The target is a toxin from Pseudomonadota.

Target sequence: MTGERLCILRLTSQAEADLEEIWLYGESEWSAAQADRYVDGLMAVLNLLCDMPGIARERMEFRPLVRIHPSGSHLIIYRMEEGGNLDVLRILGGCQNWRRLLEVLE

Starting nanobody, numbered sequentially along the chain: QVQLVESGGGLVQAGGSLRLSCAASGSFFFLGSIGWYRQAPGKERELVAAIDNNGKTNYADSVKGRFTISRDNAKNTVYLQMNSLKPEDTAVYYCNFQQGYYRIDSDDDGEYWGKGTPVTVSS

Computed backbone of the complex, before any changes:
């Protein structure tokens, strides 16, 4: 399997904490099974982005430069690193003031 | 840092049953693939059963119909129900977790193993 590039999915500590908060909220509001299904759906989208990172355009208004893609009620904030890694920076609720949150990522 | 602790092993007569448990400490145990492997003395470790994050299961041919893997995400625990045990099932059983992502600020390679729980099936 030479020459085939593998995408490595990586999460920041903040993105992992975001996932945990999402799961805990879903478990609290509905059930562990529904929270699992929702977070599994997020993981499926993350893997899609790993395969096709250019689905979302780079947002030039932010530092670092990020791409934003929806999944369910959330927005996945990510970037493609040199070497083919997909780095997930945050997973934020669509109702949050995510623009302001992204302006403080620096 | 995920730690895996197996339990439920022991001595059982052929035809009997055991239920192995693998309890995880750490976040998002359910976001990866969890497998039970076994290693008999002098043999290579082999996959017994696995369950992925979608609940899809996979079994070694030698255990199909006898073993059932399941997960309880509320308890961060995976179970292996072992029925109709045979002497050839004698081994140390290991829990393995393969995380579905890497952490940027960690040296983790995303694979974790328990210390194992011995199972002996006597004739």
């Amino acid at each position: 399997m030479t020459g085939e590039r593998l995408c490595i999915l990586r999460l920041t500590s903040q993105a992992e904490a975001d996932l945990e908060e999402i799961w805990l909220y879903g478990e609290s509001e509905w059930s562990a099974a529904q929270a699992d299904r929702y977070v599994d759906g997020l993981m499926a989208v993350l893997n899609l982005l790993c395969d096709m990172p250019g689905i979302a355009r780079e947002r030039m208004e932010f530092r670092p430069l990020v791409r934003i893609h929806p999944s369910g009620s959330h927005l996945i904030i990510y970037r493609m690193e040199e070497g083919g890694n997909l780095d997930v920076l945050r997973i934020l609720g669509g109702c949050q003031n995510w623009r302001r949150l992204l302006e403080v990522l620096e | 840092q995920v730690q895996l602790v197996e339990s439920g092993g022991g001595l059982v007569q052929a035809g009997g049953s055991l239920r192995l448990s693998c309890a995880a400490s750490g976040s998002f145990f359910f976001l990866g693939s969890i497998g039970w492997y076994r290693q008999a003395p002098g043999k290579e470790r082999e996959l017994v059963a696995a369950i992925d994050n979608n609940g899809k299961t996979n079994y070694a041919d030698s255990v199909k119909g006898r073993f059932t893997i399941s997960r309880d995400n509320a308890k961060n625990t995976v179970y292996l129900q072992m029925n109709s045990l045979k002497p050839e099932d004698t081994a140390v059983y290991y829990c393995n977790f393969q995380q579905g992502y890497y952490r940027i600020d960690s040296d983790d390679d995303g694979e974790y193993w328990g210390k194992g729980t011995p199972v002996t099936v006597s004739s």

Every structure and outcome here is a model's prediction, untested by experiment.

## Mutant 1

We begin with S27A/L31Y/G100Y. Binder L31 rests against target V39 and M43, while S27 and G100 only graze the toxin. The mutant scores level with the starting design, which remains the incumbent. Y31 keeps M43 and hydrogen-bonds to target N47 but gives up V39, so gains and losses may cancel.

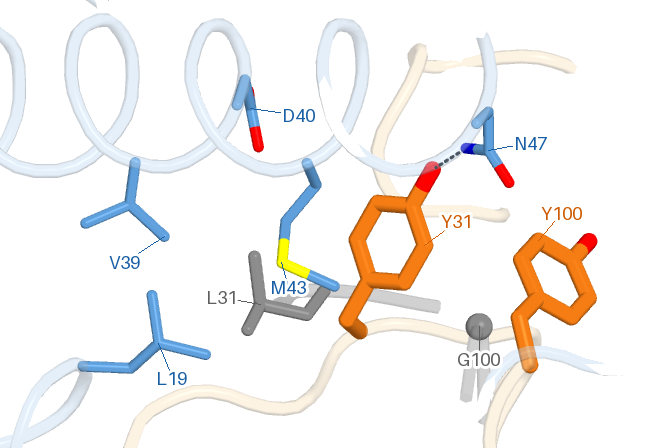
L31Y/G100Y near target V39, M43 and N47, with old side chains gray, new ones orange and target residues blue. Here and below, any dashes link polar atoms that lie close in one sampled model; the text counts only contacts that most of the models share.

## Mutant 2

Next comes F28S/N54S/Q98K. F28, in CDR1, lies against target L19, E20 and W23; N54 brushes target D40, and Q98 has no steady partner. This mutant scores above the start and becomes the incumbent. Binder F30 picks up target E20, and binder L31 leaves V39 and M43 for L19. Removing the ring may let its neighbors settle onto that helix, though the substitutions aren't tested separately.

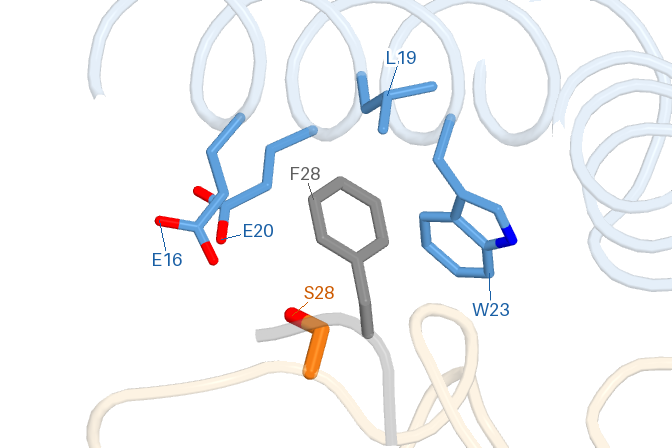
F28S beside target L19, E20 and W23.

## Mutant 3

Q99R/G100V alters CDR3, where Q99 skims target E16 and G100 skims target L9 and M43. The pair is predicted to stabilize the complex, and we carry it forward. R99 forms a salt bridge with E16, while V100 still makes little contact. The new charge pair is the likelier explanation.

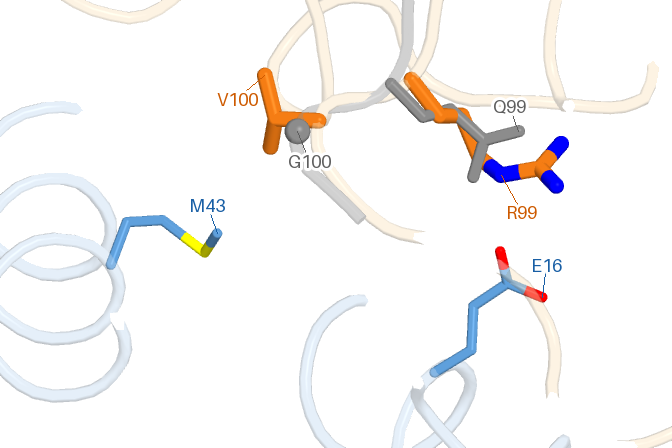
Q99R/G100V with target E16 and M43.

## Mutant 4

Now take R103Y/S106T. Binder R103 also forms a salt bridge with target E16, whereas S106 has no lasting contact. The mutant scores far below the incumbent. No reliable pose emerges, so we can only suspect that losing the bridge contributes.

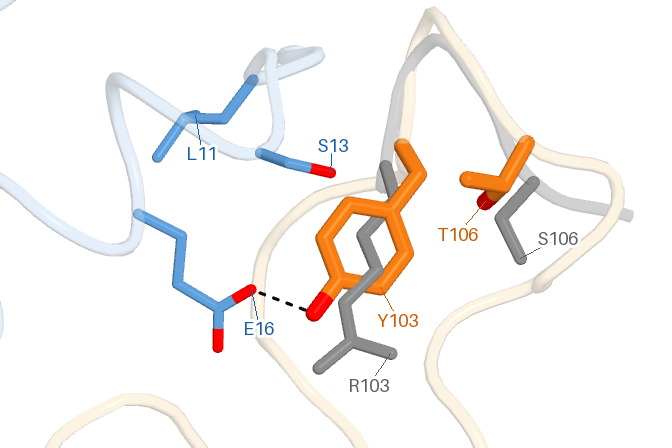
R103Y/S106T near target L11, S13 and E16.

## Mutant 5

R103Y/G110D replaces the same arginine, along with a glycine that has no steady contact. Binding is predicted to be weaker. Y103 lies against target E16 and hydrogen-bonds to it, and binder D105 gains hydrogen bonds to target S13. These neutral side-chain contacts at 103 apparently fall short of a salt bridge.

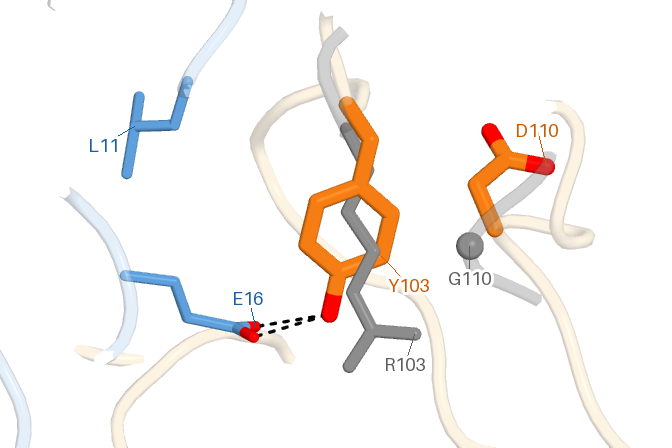
R103Y/G110D with target L11 and E16.

## Mutant 6

In R103Y/E111D, the arginine's exchange accompanies the shortening of another residue without a target partner. The result is inferior by the score. Y103 again hydrogen-bonds to target E16. Three losses sharing R103Y suggest that the positive charge matters, though the contacts don't explain why the version with S106T falls furthest.

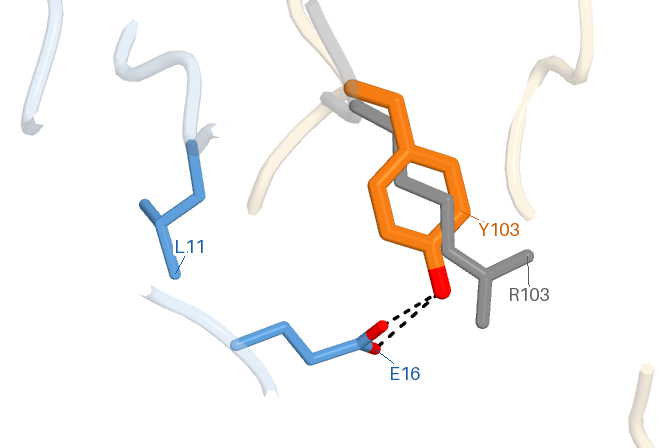
R103Y beside target L11 and E16.

## Mutant 7

Consider F30W/Y101W/I104G. F30 covers target E20, W23 and V39. Y101 sits on target L9, L11 and E16, hydrogen-bonding to the last. I104 contacts target R10, L11, T12 and D87, with a backbone hydrogen bond to L11. The mutant is predicted to destabilize the complex greatly, and its placement is uncertain. Larger rings may crowd the surface, while glycine offers no side chain for packing.

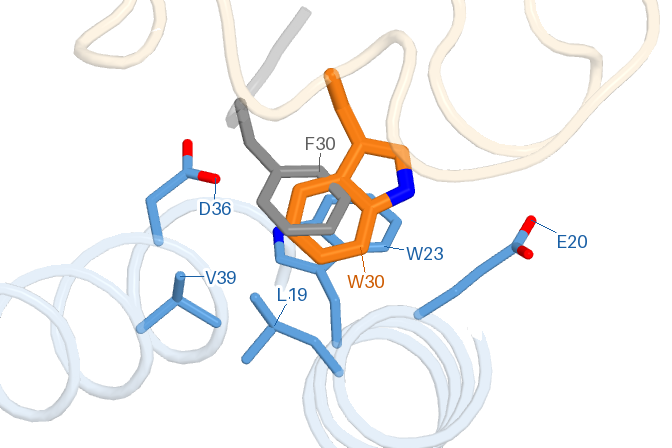
F30W among target L19, E20, W23 and V39.

## Mutant 8

F30H/Y101D/Y102R changes those two rings and also Y102, which touches target I8 and pairs its backbone with target L9 and L11. It scores far below the incumbent, with no dependable pose. Aspartate at 101 could repel target E16, and arginine at 102 could repel target R10, but we can't apportion blame.

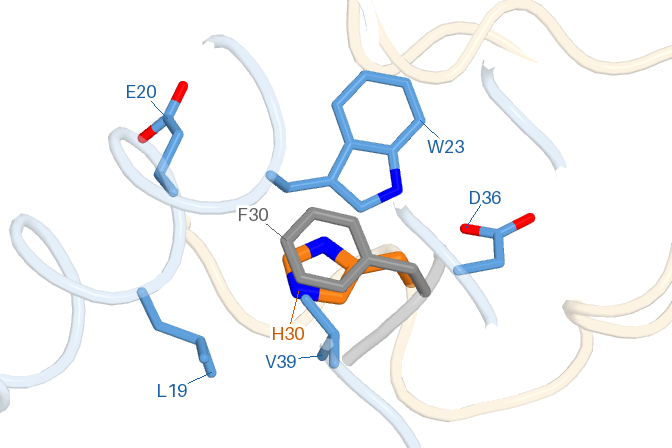
F30H near target E20, W23 and V39.

## Mutant 9

With F30L/L31Y/Y102K, we alter the CDR1 pair on the target helix carrying L19, E20 and W23, plus the tyrosine on target I8. The model predicts weaker binding. L30 retains only W23, Y31 touches target L19 and V39, and K102 preserves I8 and the backbone bonds. Reduced coverage at 30 may cost something, as may a positive charge near target R10.

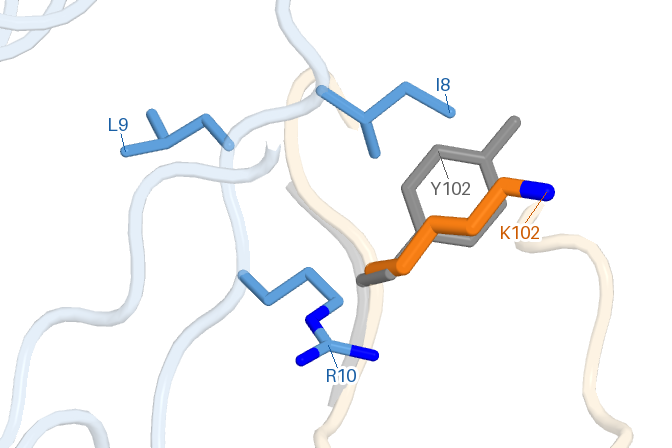
Y102K beside target I8, L9 and R10.

## Mutant 10

N53Y/Y101K/I104Y replaces a CDR2 asparagine that grazes target D40 and M43, and the two CDR3 residues whose side chains rest on target L11. By the score it is far inferior, and the model cannot place it with confidence. Lysine could complement target E16, but probably substitutes poorly for a ring against leucines.

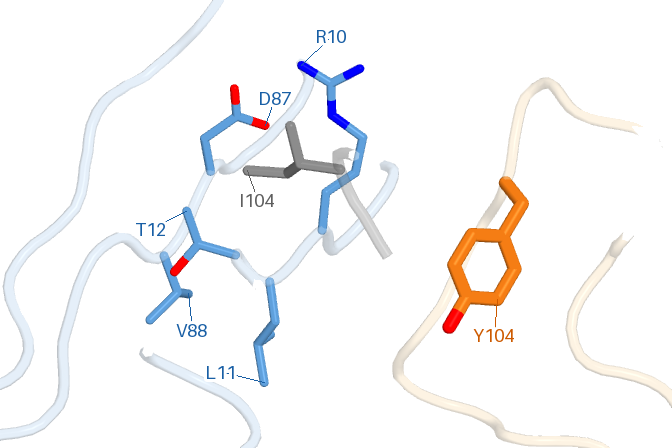
I104Y, laid onto the earlier design's pose, near target R10, L11, T12 and D87.

## Mutant 11

In R99N/Y102W, the old residues supply a salt bridge to target E16 and packing on target I8. This pair is predicted to destabilize the complex. W102 keeps the tyrosine's contacts and CDR1 gains some, but N99 hardly reaches E16. That fits the idea that the bridge helped mutant 3.

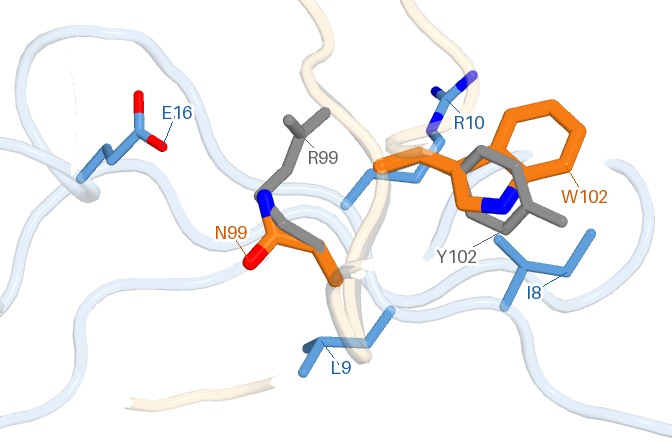
R99N/Y102W with target I8, R10 and E16.

## Mutant 12

Y101N/R103K changes two residues that both engage target E16, by hydrogen bond and salt bridge respectively. The score drops far below the incumbent's, and no convincing pose is found. Since lysine preserves the charge, suspicion falls mainly on losing the ring over target L9 and L11.

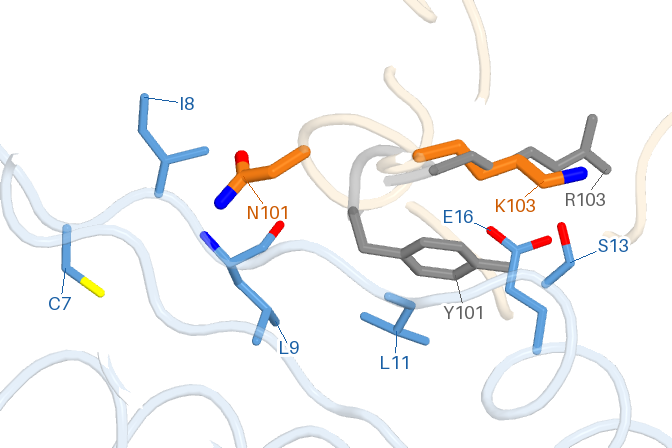
Y101N/R103K near target L9, L11 and E16.

## Mutant 13

Y101S/I104F returns to the two side chains on target L11. The mutant is predicted to bind much more weakly, with its position unresolved. Serine keeps a hydroxyl, but is probably too short to do the tyrosine's work.

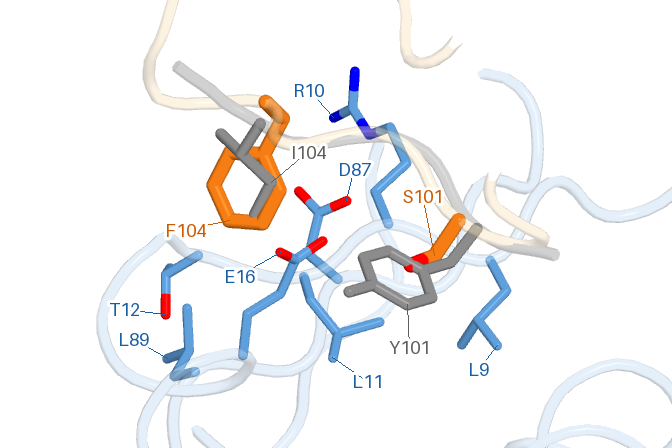
Y101S/I104F with target L9, L11, E16 and D87.

## Mutant 14

F30Y/N53W/I104F enlarges the residue on target W23, the one skimming target D40, and the isoleucine on target R10 through T12. It scores below the incumbent. Y30 loses steady contact, W53 leans on D40, and F104 keeps its backbone bond to target L11 but no longer packs against it. Either packing loss could matter. That F104 permits a pose here points toward Y101S in the previous mutant's larger fall.

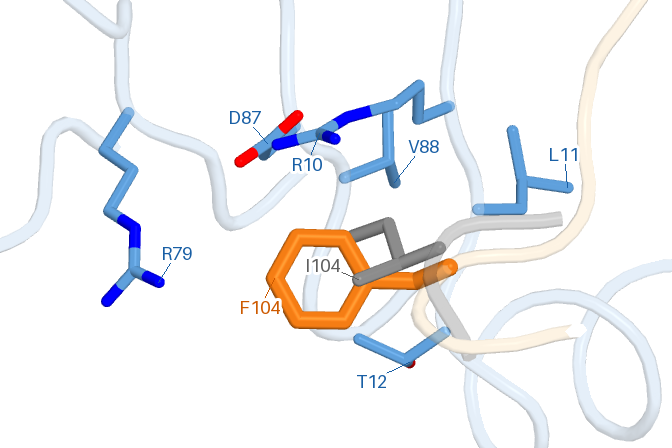
I104F near target R10, L11, T12 and D87.

## Mutant 15

F30V/Y102Q/I104E alters the ring on target E20, W23 and V39, and both residues whose backbones bond to target L11. It proves inferior by the score. The backbone bonds survive, but V30 reaches only W23, and E104 sits close to the like charge of target D87. Lost packing and repulsion are both plausible causes.

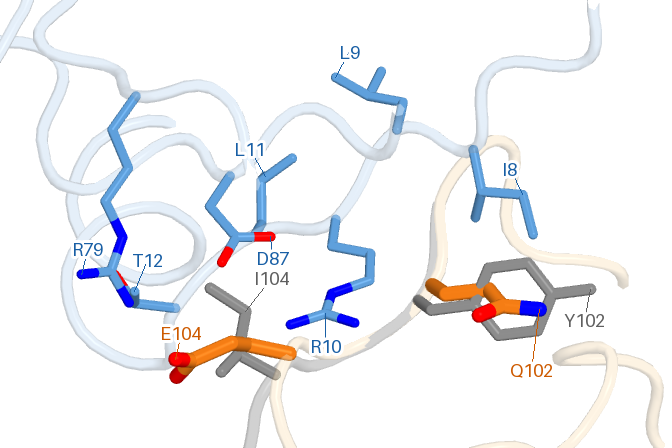
Y102Q/I104E beside target I8, R10 and D87.

## Mutant 16

In L31I/Y101K/R103Y, the old leucine touches target L19 and E20, while the tyrosine and arginine hold target E16. We see a large predicted destabilization and no trustworthy pose. Ring and positive charge apparently cannot trade places, perhaps because the ring must also cover target L9 and L11.

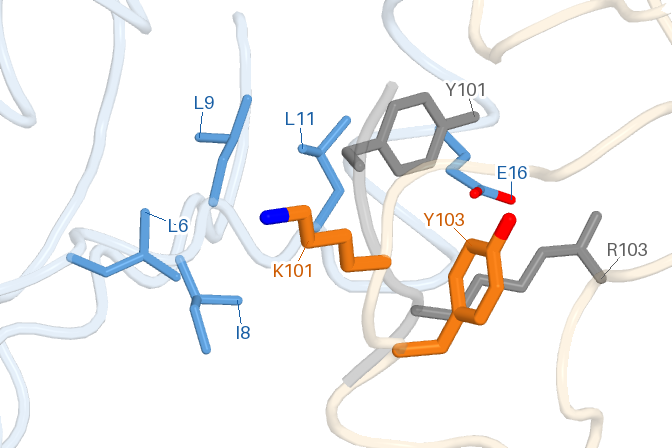
Y101K/R103Y with target L9, L11 and E16.

## Mutant 17

Y102E/D107P/G110D replaces the tyrosine on target I8 and two CDR3 residues without steady contacts. The mutant is predicted to bind more tightly and becomes the incumbent. E102 keeps I8 and the backbone bonds and adds packing on target R10, while binder F30 gains target L19. Glutamate may suit the nearby arginine, although no salt bridge is seen, and proline may stiffen the loop. No substitution can be credited alone.

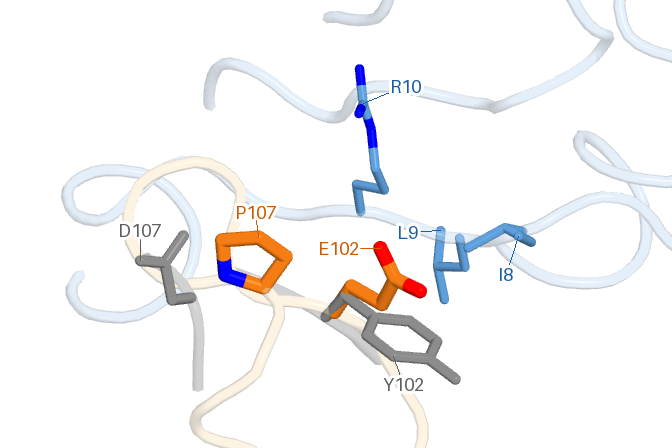
Y102E/D107P near target I8, L9 and R10.

## What this target wants

The best design is mutant 17, which carries F28S/N54S/Q98K/Q99R/G100V/Y102E/D107P/G110D. It scores far above the start, with moderate confidence in its predicted interface.

Final sequence: QVQLVESGGGLVQAGGSLRLSCAASGSSFFLGSIGWYRQAPGKERELVAAIDNSGKTNYADSVKGRFTISRDNAKNTVYLQMNSLKPEDTAVYYCNFKRVYERIDSPDDDEYWGKGTPVTVSS

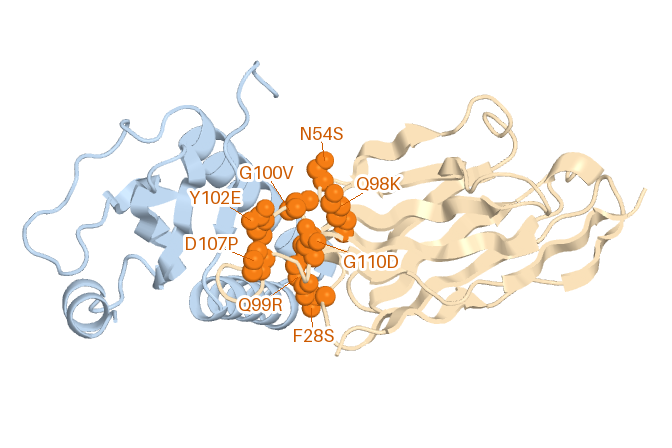
The final complex, with the target pale blue, the binder pale orange and side chains that differ from the start as orange spheres.

The predictions favor a CDR3 that pairs its backbone with the target strand at L9 and L11, through binder positions 102 and 104. Position 102 keeps those bonds with varied side chains, and glutamate appears in the best design. At 104 they favor isoleucine, which packs on target L11 and brings no negative charge to D87.

Around target E16, they favor arginines at binder 99 and 103, with tyrosine at 101 covering the adjacent leucines. Every mutant replacing Y101 scores far lower, although each carries other substitutions too.

On the target helices, they favor phenylalanine at binder 30 across L19, E20, W23 and V39, supported by binder L31 and framework N73, which hydrogen-bonds to target D36. Serine suffices at binder 28. The predictions argue against replacing binder Y101 or F30, neutralizing either arginine, or putting an acid or a ring at 104.